Interviewer: The target is a HEAT repeat domain-containing protein from Methanocella: MSDIAGLKDRDPKVRKKAVIAVGDAGGSGAVEELIALLDDPDDDVRLEAVVALGKIGDPRAVEPLIKKLKSYDYFYVRKKAGYTLYTFLKQERLDEGLRQKIRANWRSWYLT

The starting binder is a nanobody: QVQLQESGGGLVQAGGSLRLSCAASGSKITFDLRGWYRQAPGKQRELLASIFEFGLINYADSVKDRFTISRDNAKNTVYLQINSLKPEDTAVYYCNSKIIRGPDSAIEYWGQGTQVTVSS

A model of the two together, with the target as the first chain:
């Protein structure tokens, strides 16, 4: 739980490190906190939140990641969100409604 | 070792059609993305059509009304139906297949190409 506390630290370097650690742990316990960090003022924290949500693979991240794709964020953050959504499409158990939402908003340039 | 082999090219009169095929051999592989490119002499190679494993299809604007990509997964083969052919479609047509490893990383396979020549 100390890693979850680090997600709210004032220092973006501490938040980034906590995001990485939470993603590597792979549990769904911090998914909603990671989703909130998709709007973090620090671009490295936003990028690592995208990565961590992909490592965890919890489908709660799908719609927030689609929102990130359609945002005014930096290209490299949006591209990582596109790749992450592609990894969700490869999950056997992903809900068909969520698959259709990804397909409707996903563009081939994210991977090519 | 994976190999891609194109077939179905040749000489055709303007207004005609061809169906290009690209069979993959060498191992059991599911590709994430398969596509068709062409290159005319002195020009850059251009993407014409692609199909993702999950079913998304993309076409270049220049060909979207005349070309159709399709696949037969049982034969590990991808096709390009090319209709209403024009002399400017004359090129070597290449099959491409990719295994995606990351947003900027893929293992890429190319066929040797098949010539399409459209006479007026």
């Amino acid at each position: 739980m100390s890693d979850i506390a680090g997600l709210k630290d004032r220092d973006p370097k501490v938040r980034k490190k906590a995001v990485i650690a939470v993603g590597d742990a792979g549990g769904s316990g911090a998914v909603e906190e990671l989703i909130a960090l998709l709007d973090d003022p620090d671009d490295d924290v936003r990028l690592e939140a995208v990565v961590a949500l992909g490592k965890i693979g919890d489908p709660r991240a799908v719609e927030p990641l689609i929102k990130k794709l359609k945002s005014y964020d930096y290209f490299y953050v949006r591209k990582k969100a596109g790749y992450t959504l592609y990894t969700f499409l490869k999950q056997e158990r992903l809900d068909e409604g969520l698959r259709q939402k990804i397909r409707a908003n996903w563009r081939s340039w994210y991977l090519t | 070792q994976v190999q891609l082999q194109e077939s179905g090219g040749g000489l055709v009169q303007a207004g005609g059609s061809l169906r290009l095929s690209c069979a993959a051999s060498g191992s059991k592989i599911t590709f994430d993305l398969r596509g068709w490119y062409r290159q005319a002499p002195g020009k850059q190679r251009e993407l014409l059509a692609s199909i993702f494993e999950f079913g998304l299809i993309n076409y270049a604007d220049s060909v979207k009304d005349r070309f159709t990509i399709s696949r037969d997964n049982a034969k590990n083969t991808v096709y390009l139906q090319i209709n209403s052919l024009k002399p400017e479609d004359t090129a070597v047509y290449y099959c491409n297949s990719k295994i995606i490893r990351g947003p900027d990383s893929a293992i890429e396979y190319w066929g040797q190409g098949t010539q399409v020549t459209v006479s007026s």

Where do they meet?

Designer: Along a helical stretch of the target, including Lys79, Tyr83, Tyr86 and Lys90, and a neighbouring patch of Trp106, Ser108 and Leu111. With the nanobody numbered sequentially, its Asp32 in CDR1 engages Tyr86 and Lys90, its Phe52, Phe54 and Leu56 in CDR2 gather around Trp106, and its CDR3 lies against Tyr83. All structures and outcomes here are computed rather than measured, so real binding may differ.

Interviewer: Evaluate I29N+R101P: better binder, worse binder, or equivalent?

Designer: A worse binder, by prediction. Binder Ile29 in CDR1 has no consistent target contact, and Arg101 in CDR3 only grazes target Tyr83. The variant cannot be placed reliably. Proline may restrict the loop, but the effects of the two mutations cannot be separated.

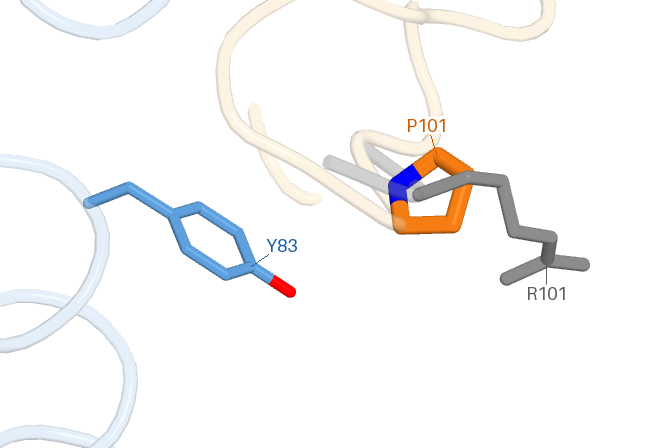
R101P laid onto the earlier pose near target Tyr83, with the old side chain gray, the new one orange and the target blue. These views use one predicted model apiece and draw its polar contacts as dashes; the discussion ignores those that don't recur across predictions.

Interviewer: True or false: compared with the baseline, still the starting design, G102S changes binding very little.

Designer: Probably false; predicted binding seems to deteriorate. Gly102 in CDR3 brushes target Tyr83, and the serine variant has no dependable pose to explain a loss.

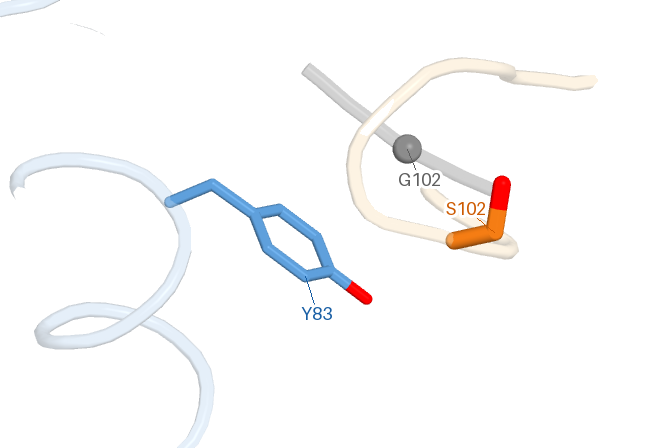
G102S beside target Tyr83.

Interviewer: Does S50N+P103V hurt binding?

Designer: No, it is predicted to help greatly, and becomes the baseline. Binder Pro103 lies against target Lys79 and Tyr83; in a shifted pose, Val103 meets target Val51, Gly54 and Thr84. In CDR2, Asn50 just reaches target Thr112, whereas serine has no steady partner.

Binder Lys98 gains a hydrogen bond to the backbone of target Leu111, while binder Asp32 and Ile100 gain packing against Lys90 and Tyr86 respectively. Binder Asp104 loses its salt bridge to Lys79, and binder Phe54 leaves target Leu89. Neither mutation alone can take the credit.

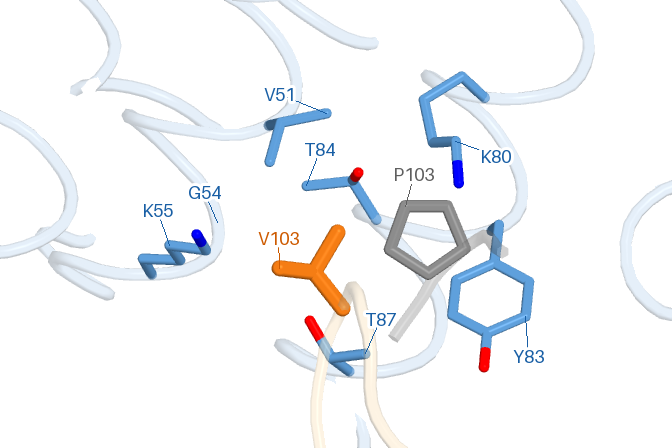
P103V, with the old binder laid onto the new pose, near target Val51, Gly54, Tyr83 and Thr84.

Interviewer: Is V103F something I'd regret ordering?

Designer: Probably; predicted binding gets far worse. Valine fits against target Val51, Gly54 and Thr84, while phenylalanine leaves the pose uncertain. The ring may be too large for that space between helices.

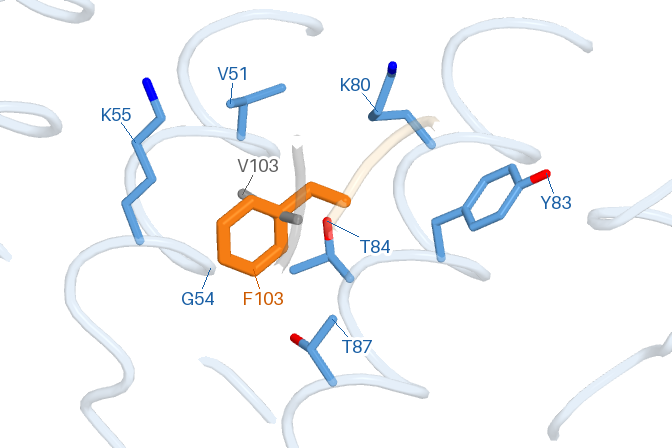
V103F among target Val51, Gly54, Thr84 and Thr87.

Interviewer: Rate F54L: helps, hurts, or neutral?

Designer: It hurts badly in the prediction. The baseline's Phe54 rests against target Tyr86 and Trp106, and no reliable pose emerges with leucine. Being hydrophobic is apparently not enough; these aromatic neighbours may need a broad, flat ring.

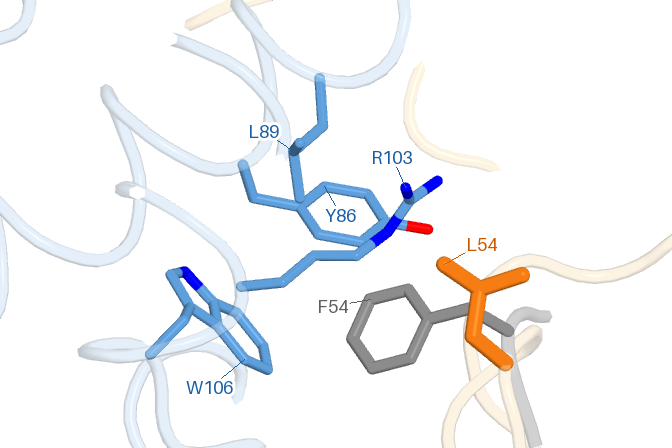
F54L with target Tyr86, Leu89, Arg103 and Trp106.

Interviewer: Evaluate N58L: better, worse, or equivalent?

Designer: Worse, as modelled. Asn58 in CDR2 hardly reaches target Ser108, whereas leucine packs against it. The closer contact brings no benefit, perhaps because a small polar serine is a poor partner for a greasy side chain.

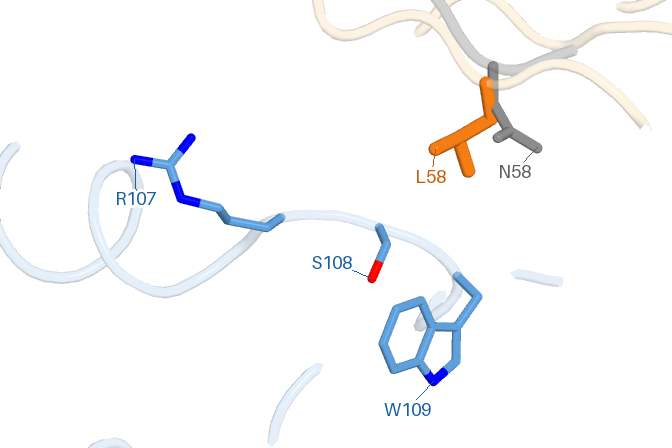
N58L near target Arg107, Ser108 and Trp109.

Interviewer: True or false: F52V changes binding very little.

Designer: False; predicted binding improves, and this becomes the baseline. Valine keeps the ring's contacts with target Trp106 and Ser108 but gives up Leu111, which binder Leu33 now covers. Binder Asn50 gains a hydrogen bond to Ser108 as binder Leu56 leaves it, and Phe54 regains target Leu89. The smaller side chain plausibly lets its neighbours settle closer.

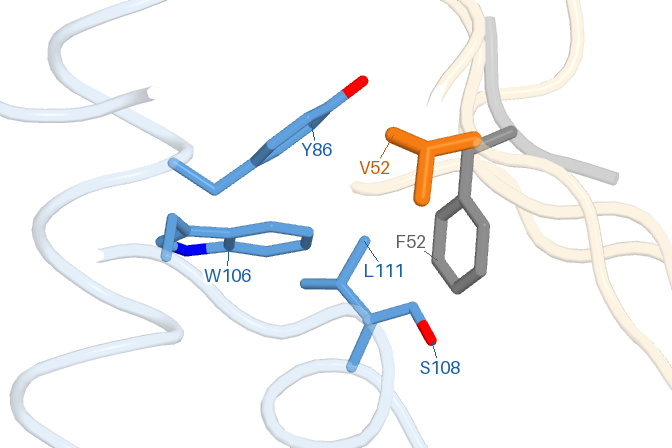
F52V with target Tyr86, Trp106, Ser108 and Leu111.

Interviewer: Does F54Q hurt binding?

Designer: Yes, it is expected to. Binder Phe54 now touches target Tyr86, Leu89, Arg103 and Trp106. Glutamine keeps only Tyr86, adding a hydrogen bond to it, and binder Asn58 gains one to the backbone of target Ser108. These bonds seem not to repay the lost packing.

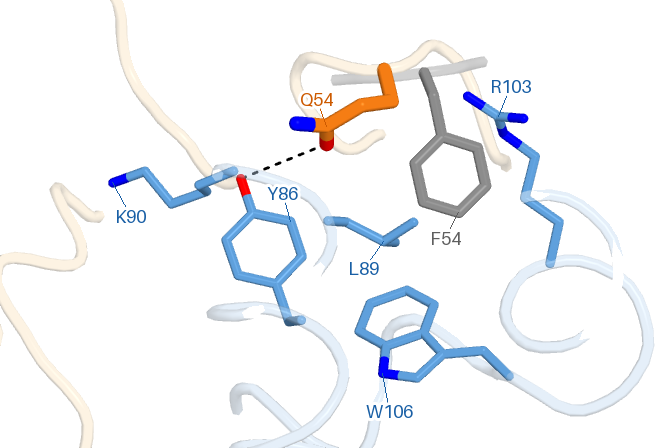
F54Q among target Tyr86, Leu89, Lys90, Arg103 and Trp106.

Interviewer: Would I regret ordering F54E?

Designer: Probably; computed binding gets worse. Glutamate forms a salt bridge with target Arg103 but loses all the ring's packing. A nearby positive charge apparently does not make this largely hydrophobic patch a good home for an acid.

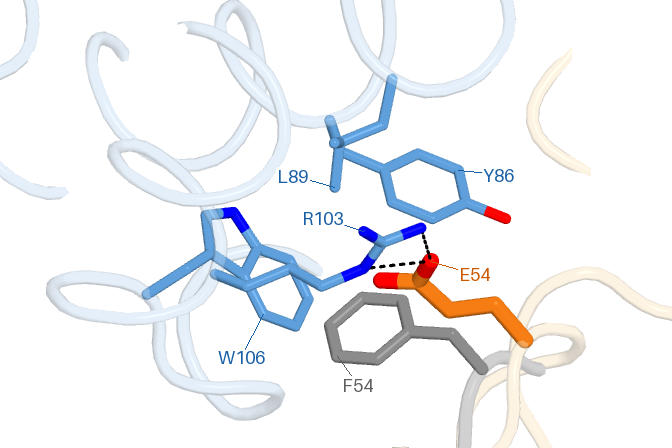
F54E beside target Tyr86, Leu89, Arg103 and Trp106.

Interviewer: Rate I100L+G102I: helps, hurts, or neutral?

Designer: It hurts predicted binding severely. In CDR3, Leu100 keeps isoleucine's contacts with target Tyr83, Tyr86, Lys90 and Leu111. Ile102 skims target Gly54 and Thr87, and the backbone hydrogen bond to Tyr83 passes from binder Gly102 to Arg101. That suggests a rearranged loop, though either mutation could be responsible.

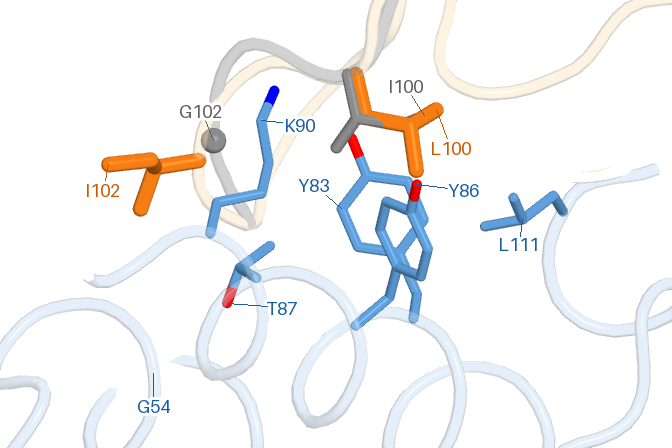
I100L+G102I with target Gly54, Tyr83, Tyr86, Thr87, Lys90 and Leu111.

Interviewer: Evaluate D32H+G102Y: better, worse, or equivalent?

Designer: Far worse in the prediction, with no trustworthy pose. In the baseline, Asp32 hydrogen-bonds to target Tyr86 and pairs with Lys90, while the backbone of Gly102 bonds to target Tyr83. Histidine removes the negative charge and tyrosine may crowd the loop; either or both could matter.

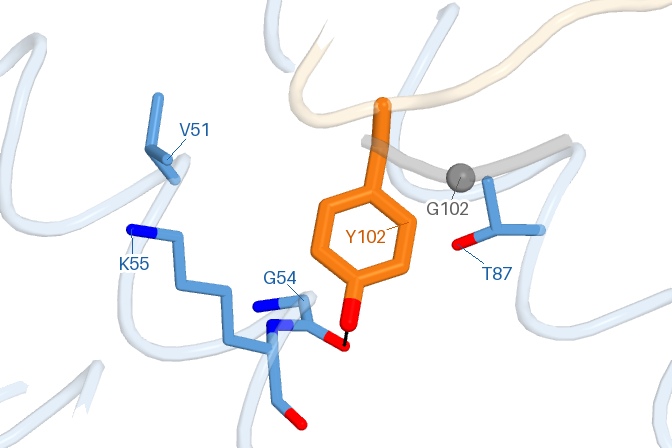
G102Y near target Val51, Gly54, Lys55 and Thr87.

Interviewer: True or false: V52D makes little difference to binding.

Designer: False; modelled binding deteriorates sharply. Binder Val52 sits against target Trp106 and Ser108, and the aspartate variant finds no convincing placement. Burying a charge beside tryptophan is likely to be costly.

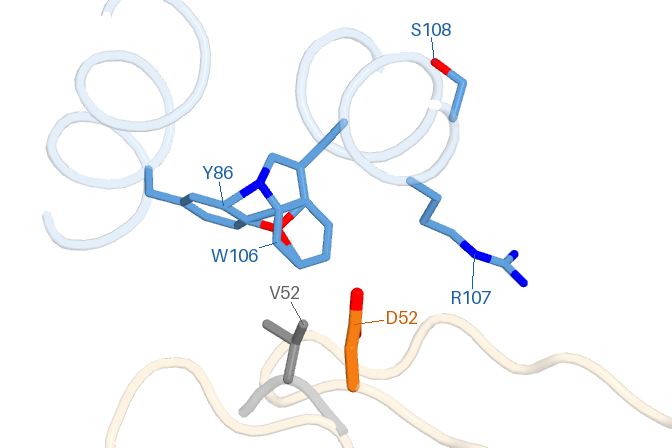
V52D with target Tyr86, Trp106, Arg107 and Ser108.

Interviewer: Does G102S hurt binding on the present baseline?

Designer: No, it is predicted to help, and it is carried forward. Serine makes the same backbone hydrogen bond to target Tyr83 as glycine, so the contacts don't explain the gain. It may steady the loop in the shifted pose. The same mutation looks probably harmful in the starting design, so its value seems to depend on its surroundings.

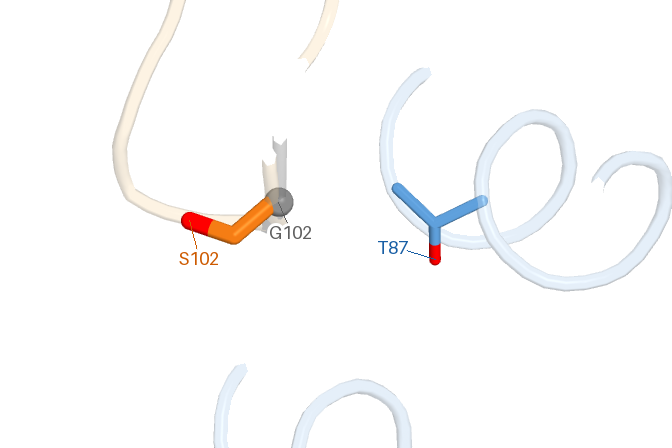
G102S beside target Thr87.

Interviewer: Is D32T+N58H an order I'd regret?

Designer: Probably; expected binding gets much worse. Binder Thr32 still touches target Tyr86 but loses the hydrogen bond to it and the salt bridge to Lys90. His58, like asparagine, only grazes target Ser108. Binder Glu53 picks up a bond to Tyr86, but CDR3 loses backbone bonds from Ser102 and Ser105 to target Tyr83 and from Val103 to target Lys80. The contacts point toward position 32 without isolating it.

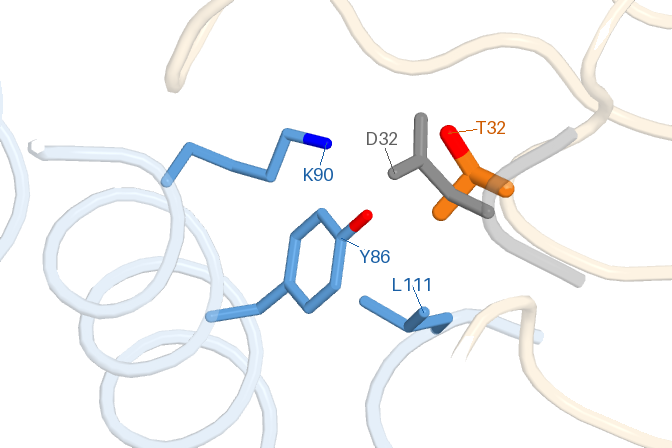
D32T near target Tyr86, Lys90 and Leu111.

Interviewer: Rate D32I: helps, hurts, or neutral?

Designer: It hurts greatly, as computed. Isoleucine lies against target Tyr86 and Leu111 but cannot make aspartate's hydrogen bond or salt bridge. Binder Glu53 again bonds to Tyr86, while binder Phe54, Ser102 and Val103 lose contacts with target Tyr86, Tyr83 and Lys55 respectively. This single mutation suggests that Asp32 helps align all three loops.

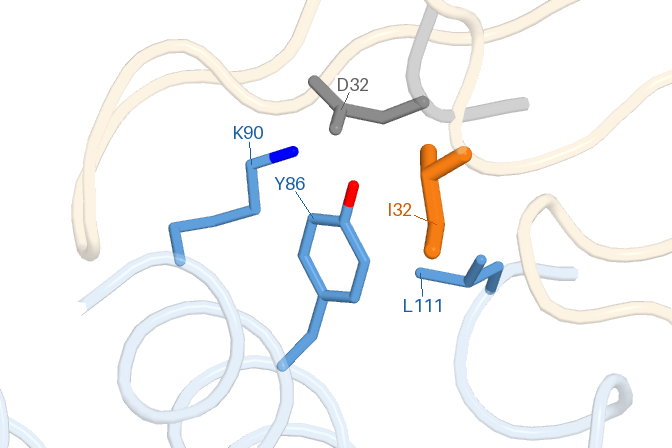
D32I near target Tyr86, Lys90 and Leu111.

Interviewer: Evaluate I100L alone: better, worse, or equivalent?

Designer: A far worse binder, by prediction. Both side chains touch target Tyr83, Tyr86 and Leu111, and the backbone bond to target Lys90 remains, so the contacts offer no explanation. Isoleucine branches closer to the backbone, which may give a better fit or a firmer loop.

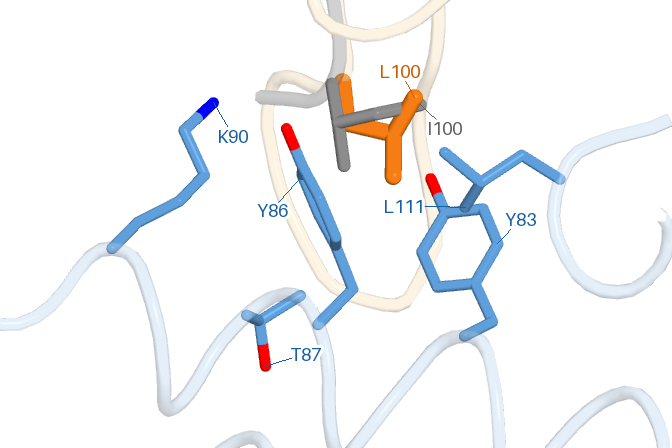
I100L among target Tyr83, Tyr86, Thr87, Lys90 and Leu111.

Interviewer: Which design comes out best overall?

Designer: The one carrying S50N+F52V+G102S+P103V, predicted to bind far better than the start, with a confidently modelled interface: QVQLQESGGGLVQAGGSLRLSCAASGSKITFDLRGWYRQAPGKQRELLANIVEFGLINYADSVKDRFTISRDNAKNTVYLQINSLKPEDTAVYYCNSKIIRSVDSAIEYWGQGTQVTVSS

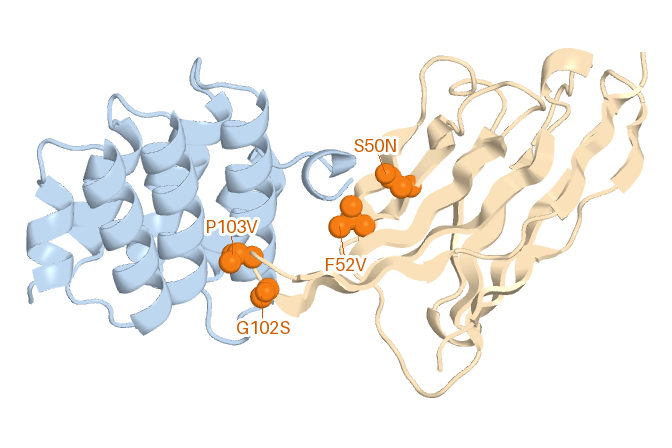
The final complex, with the target pale blue, the binder pale orange and the side chains of S50N+F52V+G102S+P103V as orange spheres.

Interviewer: What does this target want from a binder?

Designer: The predictions favor three anchors on the binder: aspartate at 32 for target Tyr86 and Lys90, an aromatic ring at 54 for target Tyr86, Leu89, Arg103 and Trp106, and isoleucine at 100 for target Tyr83, Tyr86 and Leu111.

Around them, they favor compact side chains: valine at 52 against target Trp106, valine at 103 against the helices at target Gly54 and Thr84, and, in that setting, serine at 102. Polar contacts complete the modelled interface, with the CDR3 backbone bonding to target Lys80, Tyr83 and Lys90, binder Asn50 bonding to target Ser108, and binder Asp104 pairing with target Lys55.

They disfavor removing the charge at binder position 32, adding an acid at 52, replacing the ring at 54, putting leucine at 58 or 100, and putting a large ring at 103. Bulk at 102 is also suspect, though it appears only alongside other mutations. A new hydrogen bond or salt bridge is not expected to make up for a lost anchor.